# A helical minibinder against a Bacillus phage minor head protein

The target was a phage minor head protein from Bacillus, possibly just one domain of it: EVHRVQVPARMESAEKASKHANLEKVWNSTLDLKTRAGHRKLDGKTAKNGLFVSIYGGVGPAPGHMNNAKDDINCRCTISFKVNGKMPDTRRARKGGSGAGEVIPYQTYEEWYKTIENK

The starting design was a 73-residue minibinder: SPEIRDKFETLGDQIEWALKNASKSLRQIILSEALEQIENYRRQALGYSESYRREVDYYAEYYTKKFKELANQ

Predicted structure:
Amino acid sequence: EVHRVQVPARMESAEKASKHANLEKVWNSTLDLKTRAGHRKLDGKTAKNGLFVSIYGGVGPAPGHMNNAKDDINCRCTISFKVNGKMPDTRRARKGGSGAGEVIPYQTYEEWYKTIENK
Amino acid sequence: SPEIRDKFETLGDQIEWALKNASKSLRQIILSEALEQIENYRRQALGYSESYRREVDYYAEYYTKKFKELANQ
Repeated sequence: EVHRVQVPARMESAEKASKHANLEKVWNSTLDLKTRAGHRKLDGKTAKNGLFVSIYGGVGPAPGHMNNAKDDINCRCTISFKVNGKMPDTRRARKGGSGAGEVIPYQTYEEWYKTIENK
Repeated sequence: SPEIRDKFETLGDQIEWALKNASKSLRQIILSEALEQIENYRRQALGYSESYRREVDYYAEYYTKKFKELANQ
């Protein structure tokens, strides 16, 4: 499956509304191999009306606060912010997915995972 | 614990950048959200050992102070 579905229209609309506020709350996943799949997909997504929605059924304002045990137990994700449409220049990751902490250029979980797949 | 440290250091980096790049009026929103996340970490810690809770409290106090200072620059 090369291409399933484009990002839904709701995502595009939320980004426009967030741009008018010049501040968007963003899901910031832990860049390591323990991060659960549904949270890997949330990485870089903007909260809609202040809330995130997970494929596990959680709805809440922040990582660890999704009112859903499957999302919240042992969650190591954090909030971040997009300011005037920009993310921070860097973020932390585990080297090779499980090693020492390092600072890398900003990229989403999906992008980062491709850089470590062959190691 | 590396997991506690990493979570707080990651939050720290992300929030510091946001506070330094946002207009003054937006900083209070960022601060409020960051402090709530810290409180979430403290609530989660209530289910853990005393040693774990003390470590979380240490980082929570450190980053609460840091974020408040950055927000008021």

The site centered on a target strand running from Thr78 to Phe81. Binder helix 1 met this strand and the target's Arg76, Arg92 and Arg94. Helix 2 reached from target Leu23 and Lys25, across the same strand, to the loop holding His65.

None of these binders was made or assayed, so every structure and binding effect here is a prediction. Each variant was built from, and compared with, the best design so far, called the parent.

## Helix 2 beside target Phe81

The first variant changed Leu11 to Gln in helix 1 and Glu33 to Phe in helix 2, and computed binding stayed about level. Glu33 had lain against target Lys25 and Phe81, forming a salt bridge with the lysine. In a shifted pose, the new ring instead met target Met11, Ala14, Ile79 and Phe81, while binder Gln11 hydrogen-bonded to the backbone of target Ile79. The new contacts may have offset those lost, and the starting design remained the parent.

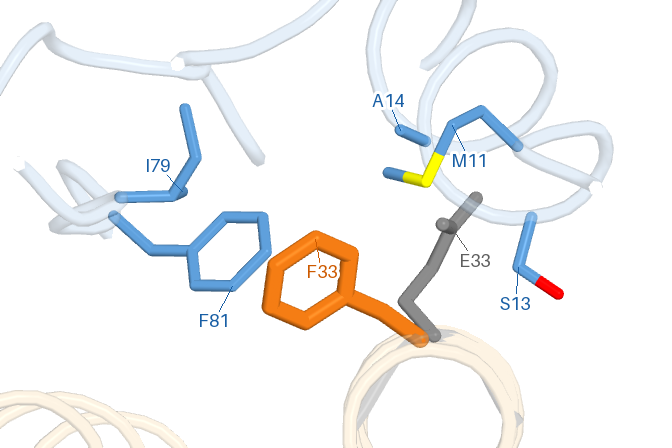
Glu33 to Phe near target Met11, Ile79 and Phe81, with the old binder laid onto the new pose, the old side chain gray, the new one orange and target residues blue. Each close-up shows one of several predicted models, with close polar atoms joined by dashes; the text goes by what most predictions agree on, which may be fewer bonds.

Changing Glu33 to Asp alone was predicted to make little difference. The shorter acid still touched target Phe81 but no longer paired with Lys25, suggesting that this salt bridge contributed little. The edit was not kept.

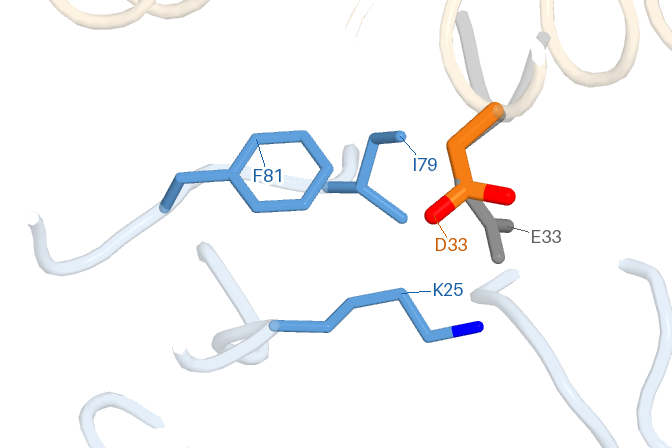
Glu33 to Asp, with target Lys25, Ile79 and Phe81.

## Helix 1 and the target's Arg76

Lys7 to Met, early in helix 1, was predicted to strengthen binding. Both side chains rested against target Arg76, but lysine brought a positive charge to an already positive neighbor. Methionine offered similar reach without that charge, so relief of repulsion was the likely reason. This variant became the parent.

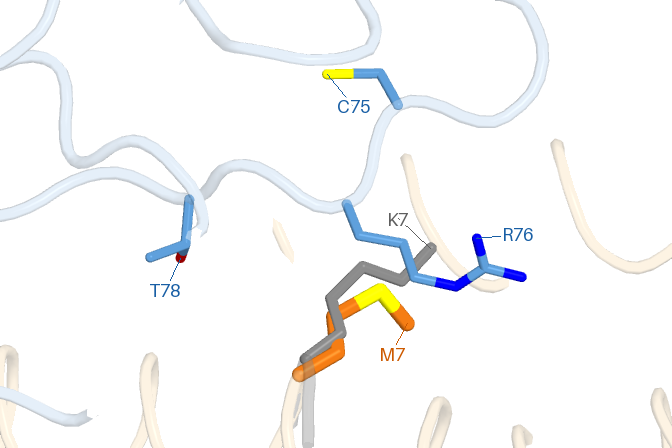
Lys7 to Met, with target Cys75, Arg76 and Thr78.

With Pro2 to Gly and Met7 to Tyr together, computed binding hardly moved. Position 2, at the tip of helix 1, only grazed target Arg94 in either form. Tyr7 kept the contact with target Arg76 and extended to Thr78, while hydrogen bonds elsewhere were both made and broken. The larger, still uncharged side chain appeared acceptable, but the parent stayed.

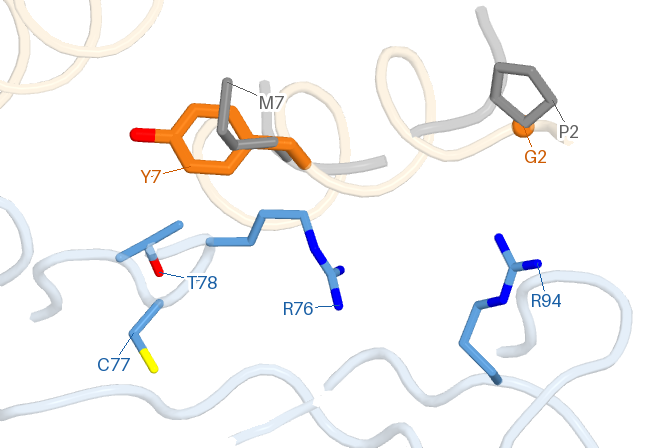
Met7 to Tyr and Pro2 to Gly, with target Arg76, Cys77, Thr78 and Arg94.

Asp6 to Ser in helix 1, paired with Tyr41 to Leu in helix 2, also left predicted binding about the same. Ser6 touched target Arg94 without the aspartate's salt bridge. Leu41 gave up the tyrosine's hydrogen bond to the backbone of target Cys77 and settled against Arg76 and Thr78. Packing may have compensated for the lost polar contacts. Neither edit was retained.

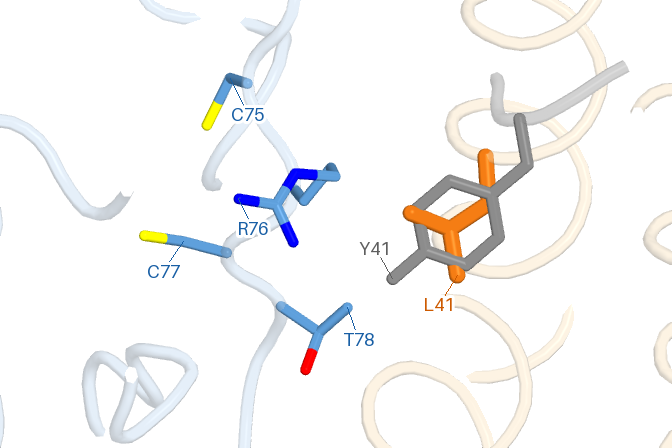
Tyr41 to Leu, with target Cys75, Arg76, Cys77 and Thr78.

## Helix 2 and the target's His65 loop

When Ser25 was changed to Pro and Asn40 to Ile, both in helix 2, computed binding went up. Position 25 had no lasting target contact before or after. Asn40 had touched target His65, whereas Ile40 covered both Gly64 and His65, and binder Gln37 gained a hydrogen bond to the backbone of target Ile79. Isoleucine may have fitted the loop more snugly, and proline may have steadied the start of the helix, but their effects were not separated. Both were carried into the new parent.

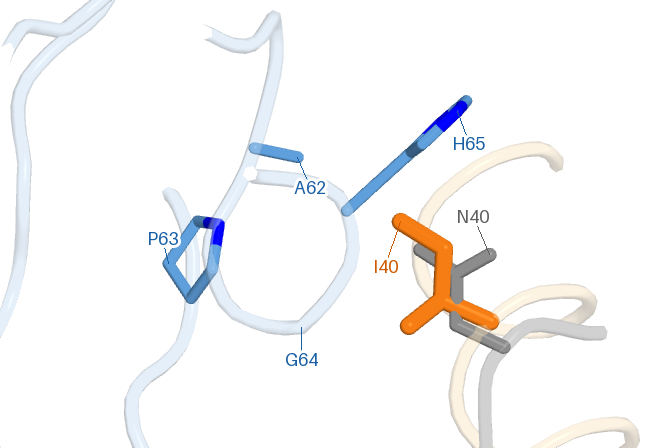
Asn40 to Ile, with target Ala62, Pro63, Gly64 and His65.

## The middle of helix 1

Glu9 to Phe had no clear effect on predicted binding. The glutamate had both packed against target Arg92 and formed a salt bridge with it, and the ring kept only the packing. Aromatic rings can lie favorably against arginine, although the bridge may simply have been worth little. The parent kept Glu9.

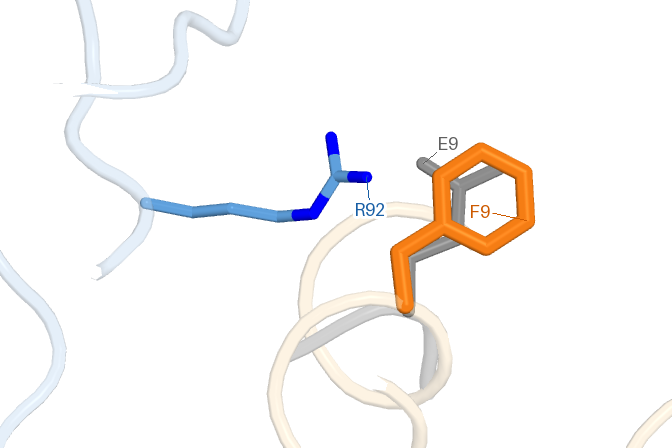
Glu9 to Phe, with target Arg92.

Replacing Gln14 with Leu gave much the same computed binding. Glutamine had hydrogen-bonded to target Ser80 and the backbone of Thr90. Leucine could make neither bond, but still sat against target Asn28 and Ser80. Interface hydrogen bonds often only replace bonds to water, which could explain the small cost. The edit was dropped.

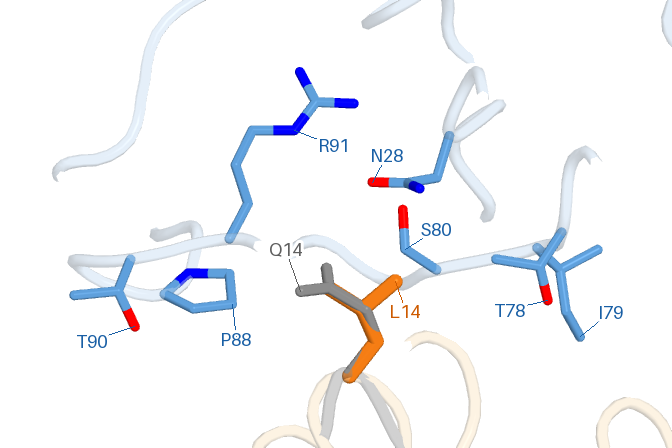
Gln14 to Leu, with target Asn28, Ser80, Thr90 and their neighbors.

Leu11 to Phe, together with Gln28 to Arg in helix 2, was predicted to leave binding essentially unchanged. The phenylalanine lay on target Thr78 as the leucine had, so its extra bulk found no new partner. Position 28 stayed clear of the target, and binder Gln14 lost its hydrogen bond to target Ser80. The parent was retained.

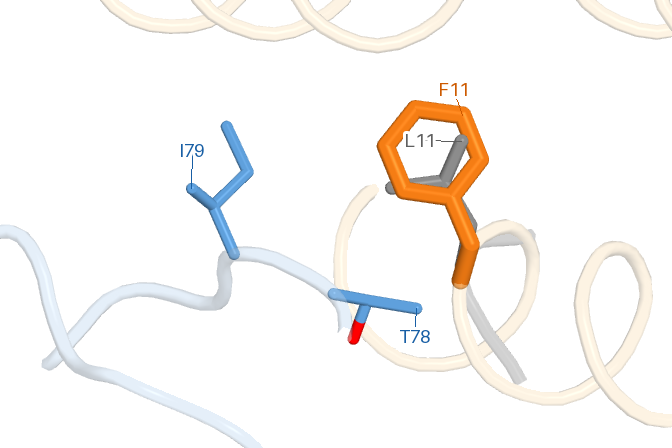
Leu11 to Phe, with target Thr78 and Ile79.

## The target's Leu23–Phe81 patch and Arg92

Ile30 to Trp and Glu33 to Trp, a turn apart in helix 2, were together predicted to weaken binding greatly. Trp30 touched target Leu23 and Phe81, as isoleucine had. Trp33 lost the salt bridge to target Lys25 and spread onto Leu23 and Glu24. Helix 1 contacts also changed, with binder Gln14 leaving target Asn28 and meeting Phe81. The bulky rings probably crowded the patch, though neither could be blamed alone. Both were discarded.

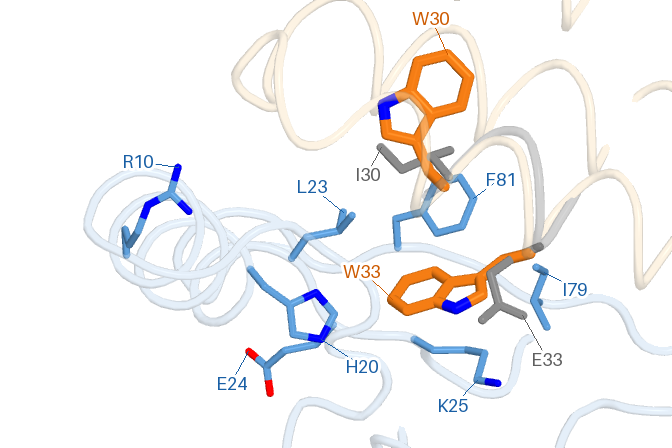
Ile30 to Trp and Glu33 to Trp, with target Leu23, Glu24, Lys25 and Phe81.

Computed binding held roughly steady after Met7 to Gln and Asp13 to Tyr in helix 1. Gln7 stayed on target Arg76, consistent with that spot accepting various neutral residues. Tyr13 exchanged a salt bridge to target Arg92 for a hydrogen bond to Thr90 and packing on Thr90, Arg91, Arg92 and Val103. Binder Gln14 meanwhile lost its hydrogen bonds, so gains and losses may have balanced. The parent did not change.

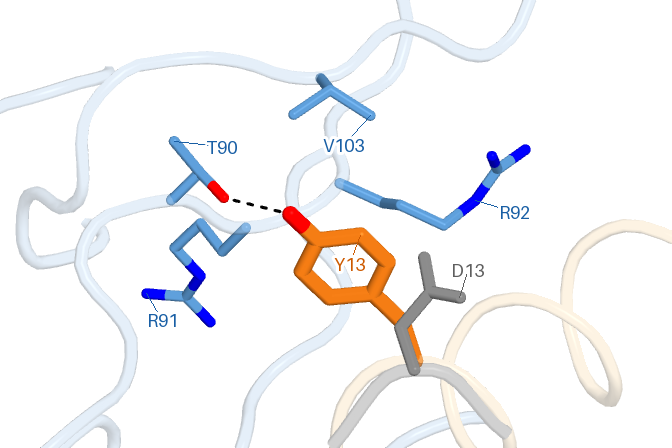
Asp13 to Tyr, with target Thr90, Arg91, Arg92 and Val103.

Ile30 to Asp, on its own, sent computed binding sharply down. The aspartate still contacted target Leu23 and Phe81, but placed a charge where isoleucine had offered a nonpolar surface. Stripping water from a carboxylate between hydrophobic side chains is costly, and probably explained the drop. Binder Gln14 also lost its bond to the backbone of target Thr90. Ile30 stayed.

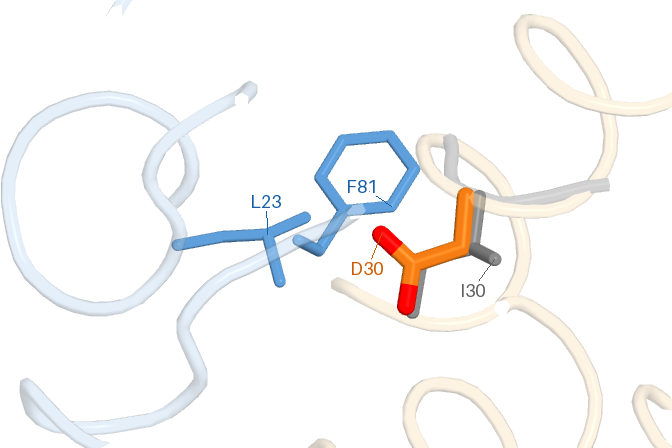
Ile30 to Asp, with target Leu23 and Phe81.

For Glu9 to Tyr with Glu36 to Leu, predicted binding was close to the parent's. Like phenylalanine before it, Tyr9 leaned on target Arg92 without a salt bridge. In helix 2, Glu36 had only brushed target His65, while Leu36 reached Pro61. That added nonpolar contact brought no evident net gain, and neither edit was adopted.

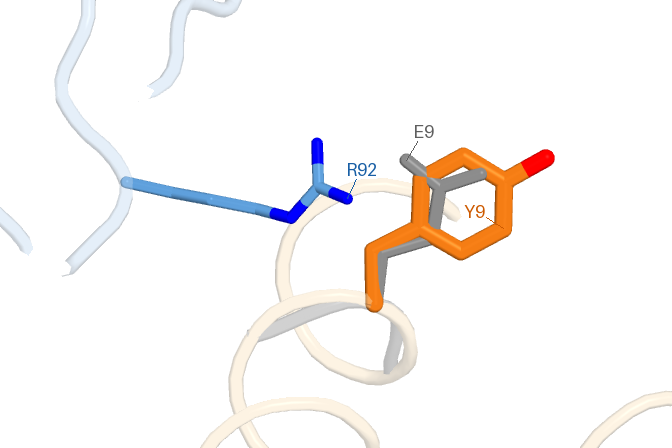
Glu9 to Tyr, with target Arg92.

Combining Glu9 to Ile with Ile40 to Met was predicted to weaken binding. Ile9 touched target Arg92 without a salt bridge, and Met40 still covered target Gly64 and His65. Binder Asp13 lost its bridge to target Arg92, although Asp6 gained one, and binder Gln14 and Gln37 lost hydrogen bonds to the central strand. Other replacements of Glu9 had been tolerated, so its lost charge alone was an unlikely cause. Either isoleucine's branched shape or methionine's flexibility could have contributed, and the variant was set aside.

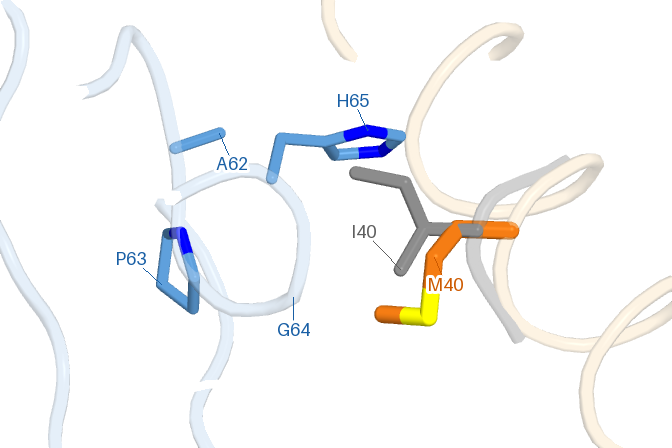
Ile40 to Met, with target Ala62, Pro63, Gly64 and His65.

Shortening Glu9 to Asp barely altered computed binding. The aspartate remained against target Arg92 but formed no salt bridge, again suggesting that this ion pair was dispensable. The parent kept its glutamate.

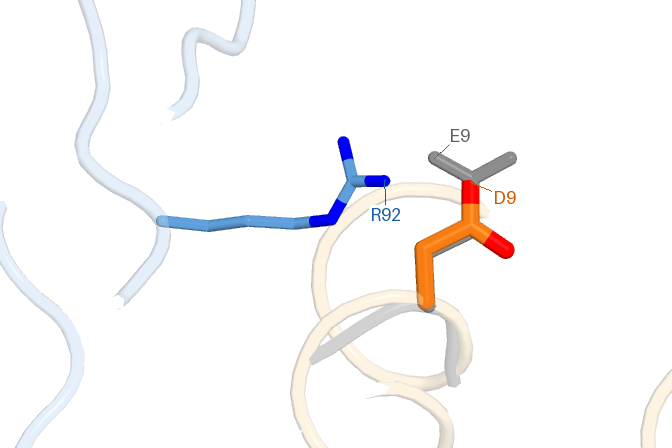
Glu9 to Asp, with target Arg92.

## The target's central strand and its flanks

Gln14 to Lys in helix 1 was predicted neither to strengthen nor to weaken binding appreciably. Lysine still packed on target Ser80, and replaced the glutamine's hydrogen bonds with one to Asn28. Its charge came near target Arg91, a repulsion that the flexible side chain may have softened. The edit was not carried forward.

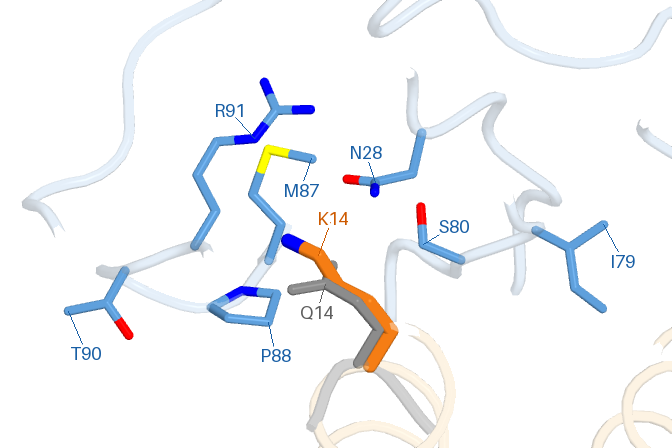
Gln14 to Lys, with target Asn28, Ser80, Thr90 and Arg91.

Computed binding went down with Ile15 to Phe in helix 1 and Glu33 to Asn in helix 2. Phe15 met target Ile79 and Phe81, as isoleucine had, while Asn33 kept Phe81 but lost Lys25. Binder Leu11 came off target Thr78, and binder Gln37 shifted its packing from Ile79 to Thr78. Since Asp33 had lost the same salt bridge without clear cost, crowding by Phe15 was a plausible cause, though it was never tried alone. The parent stood.

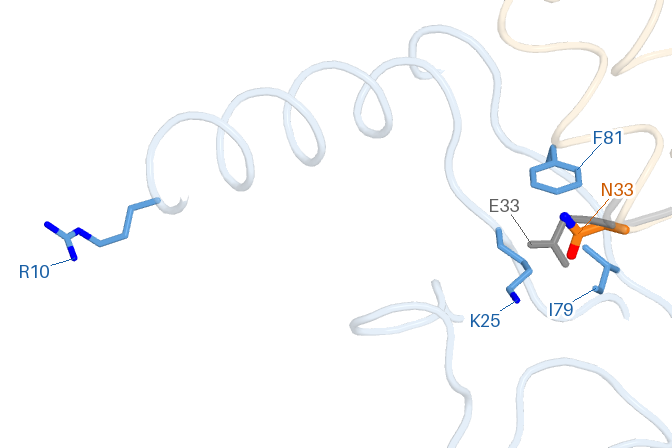
Glu33 to Asn, with target Arg10, Lys25, Ile79 and Phe81.

Glu3 to Val, near the tip of helix 1, left predicted binding about where it was. Both residues touched target Arg76, and the glutamate had made no salt bridge in the parent, so its charge probably mattered little. The edit was not kept.

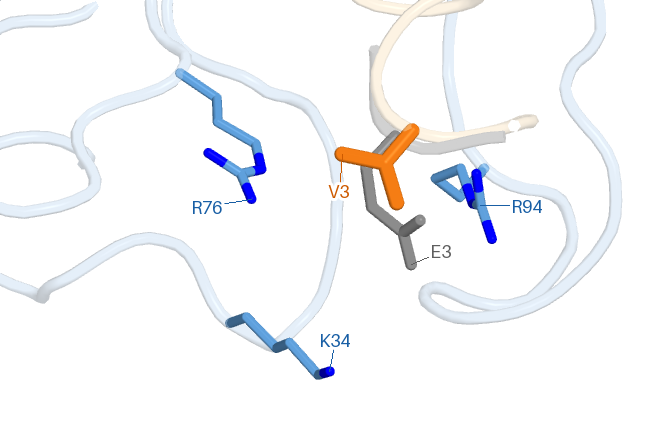
Glu3 to Val, with target Lys34, Arg76 and Arg94.

## The whole interface

The best design carried Lys7 to Met, Ser25 to Pro and Asn40 to Ile. It was predicted to bind more strongly than the starting design, with a confidently modelled interface.

Its sequence was: SPEIRDMFETLGDQIEWALKNASKPLRQIILSEALEQIEIYRRQALGYSESYRREVDYYAEYYTKKFKELANQ

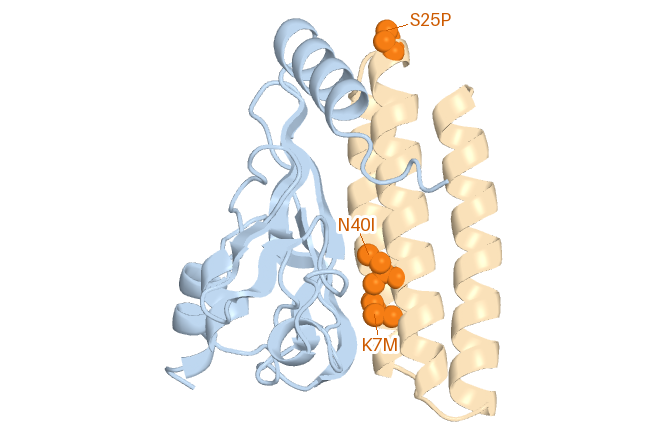
The final complex, with the target pale blue, the binder pale orange and side chains that differ from the start as orange spheres.

The predictions favored a compact hydrophobic core, with binder Ile30 on target Leu23 and Phe81, and Ile15 on Ile79 and Phe81. They argued strongly against an acid at position 30, and against paired tryptophans at 30 and 33. More tentatively, they discouraged a ring at 15.

Beside target Arg76, the predictions favored an uncharged side chain over lysine at binder position 7, with methionine the best supported. At the target's His65 loop they favored Ile40, though only in the company of Pro25. Binder Trp17 on target Val83 and Lys86 to Pro88 was never varied, nor were the hydrogen-bonding Gln37, Gln44 and Tyr48, so their importance rested on the modelled contacts alone.

Binder positions 3, 9, 14 and 33 each accepted a change without clear predicted cost, even when a salt bridge or hydrogen bond disappeared. Overall, the predictions favored keeping the hydrophobic patch snug and uncharged, and keeping positive charge away from target Arg76.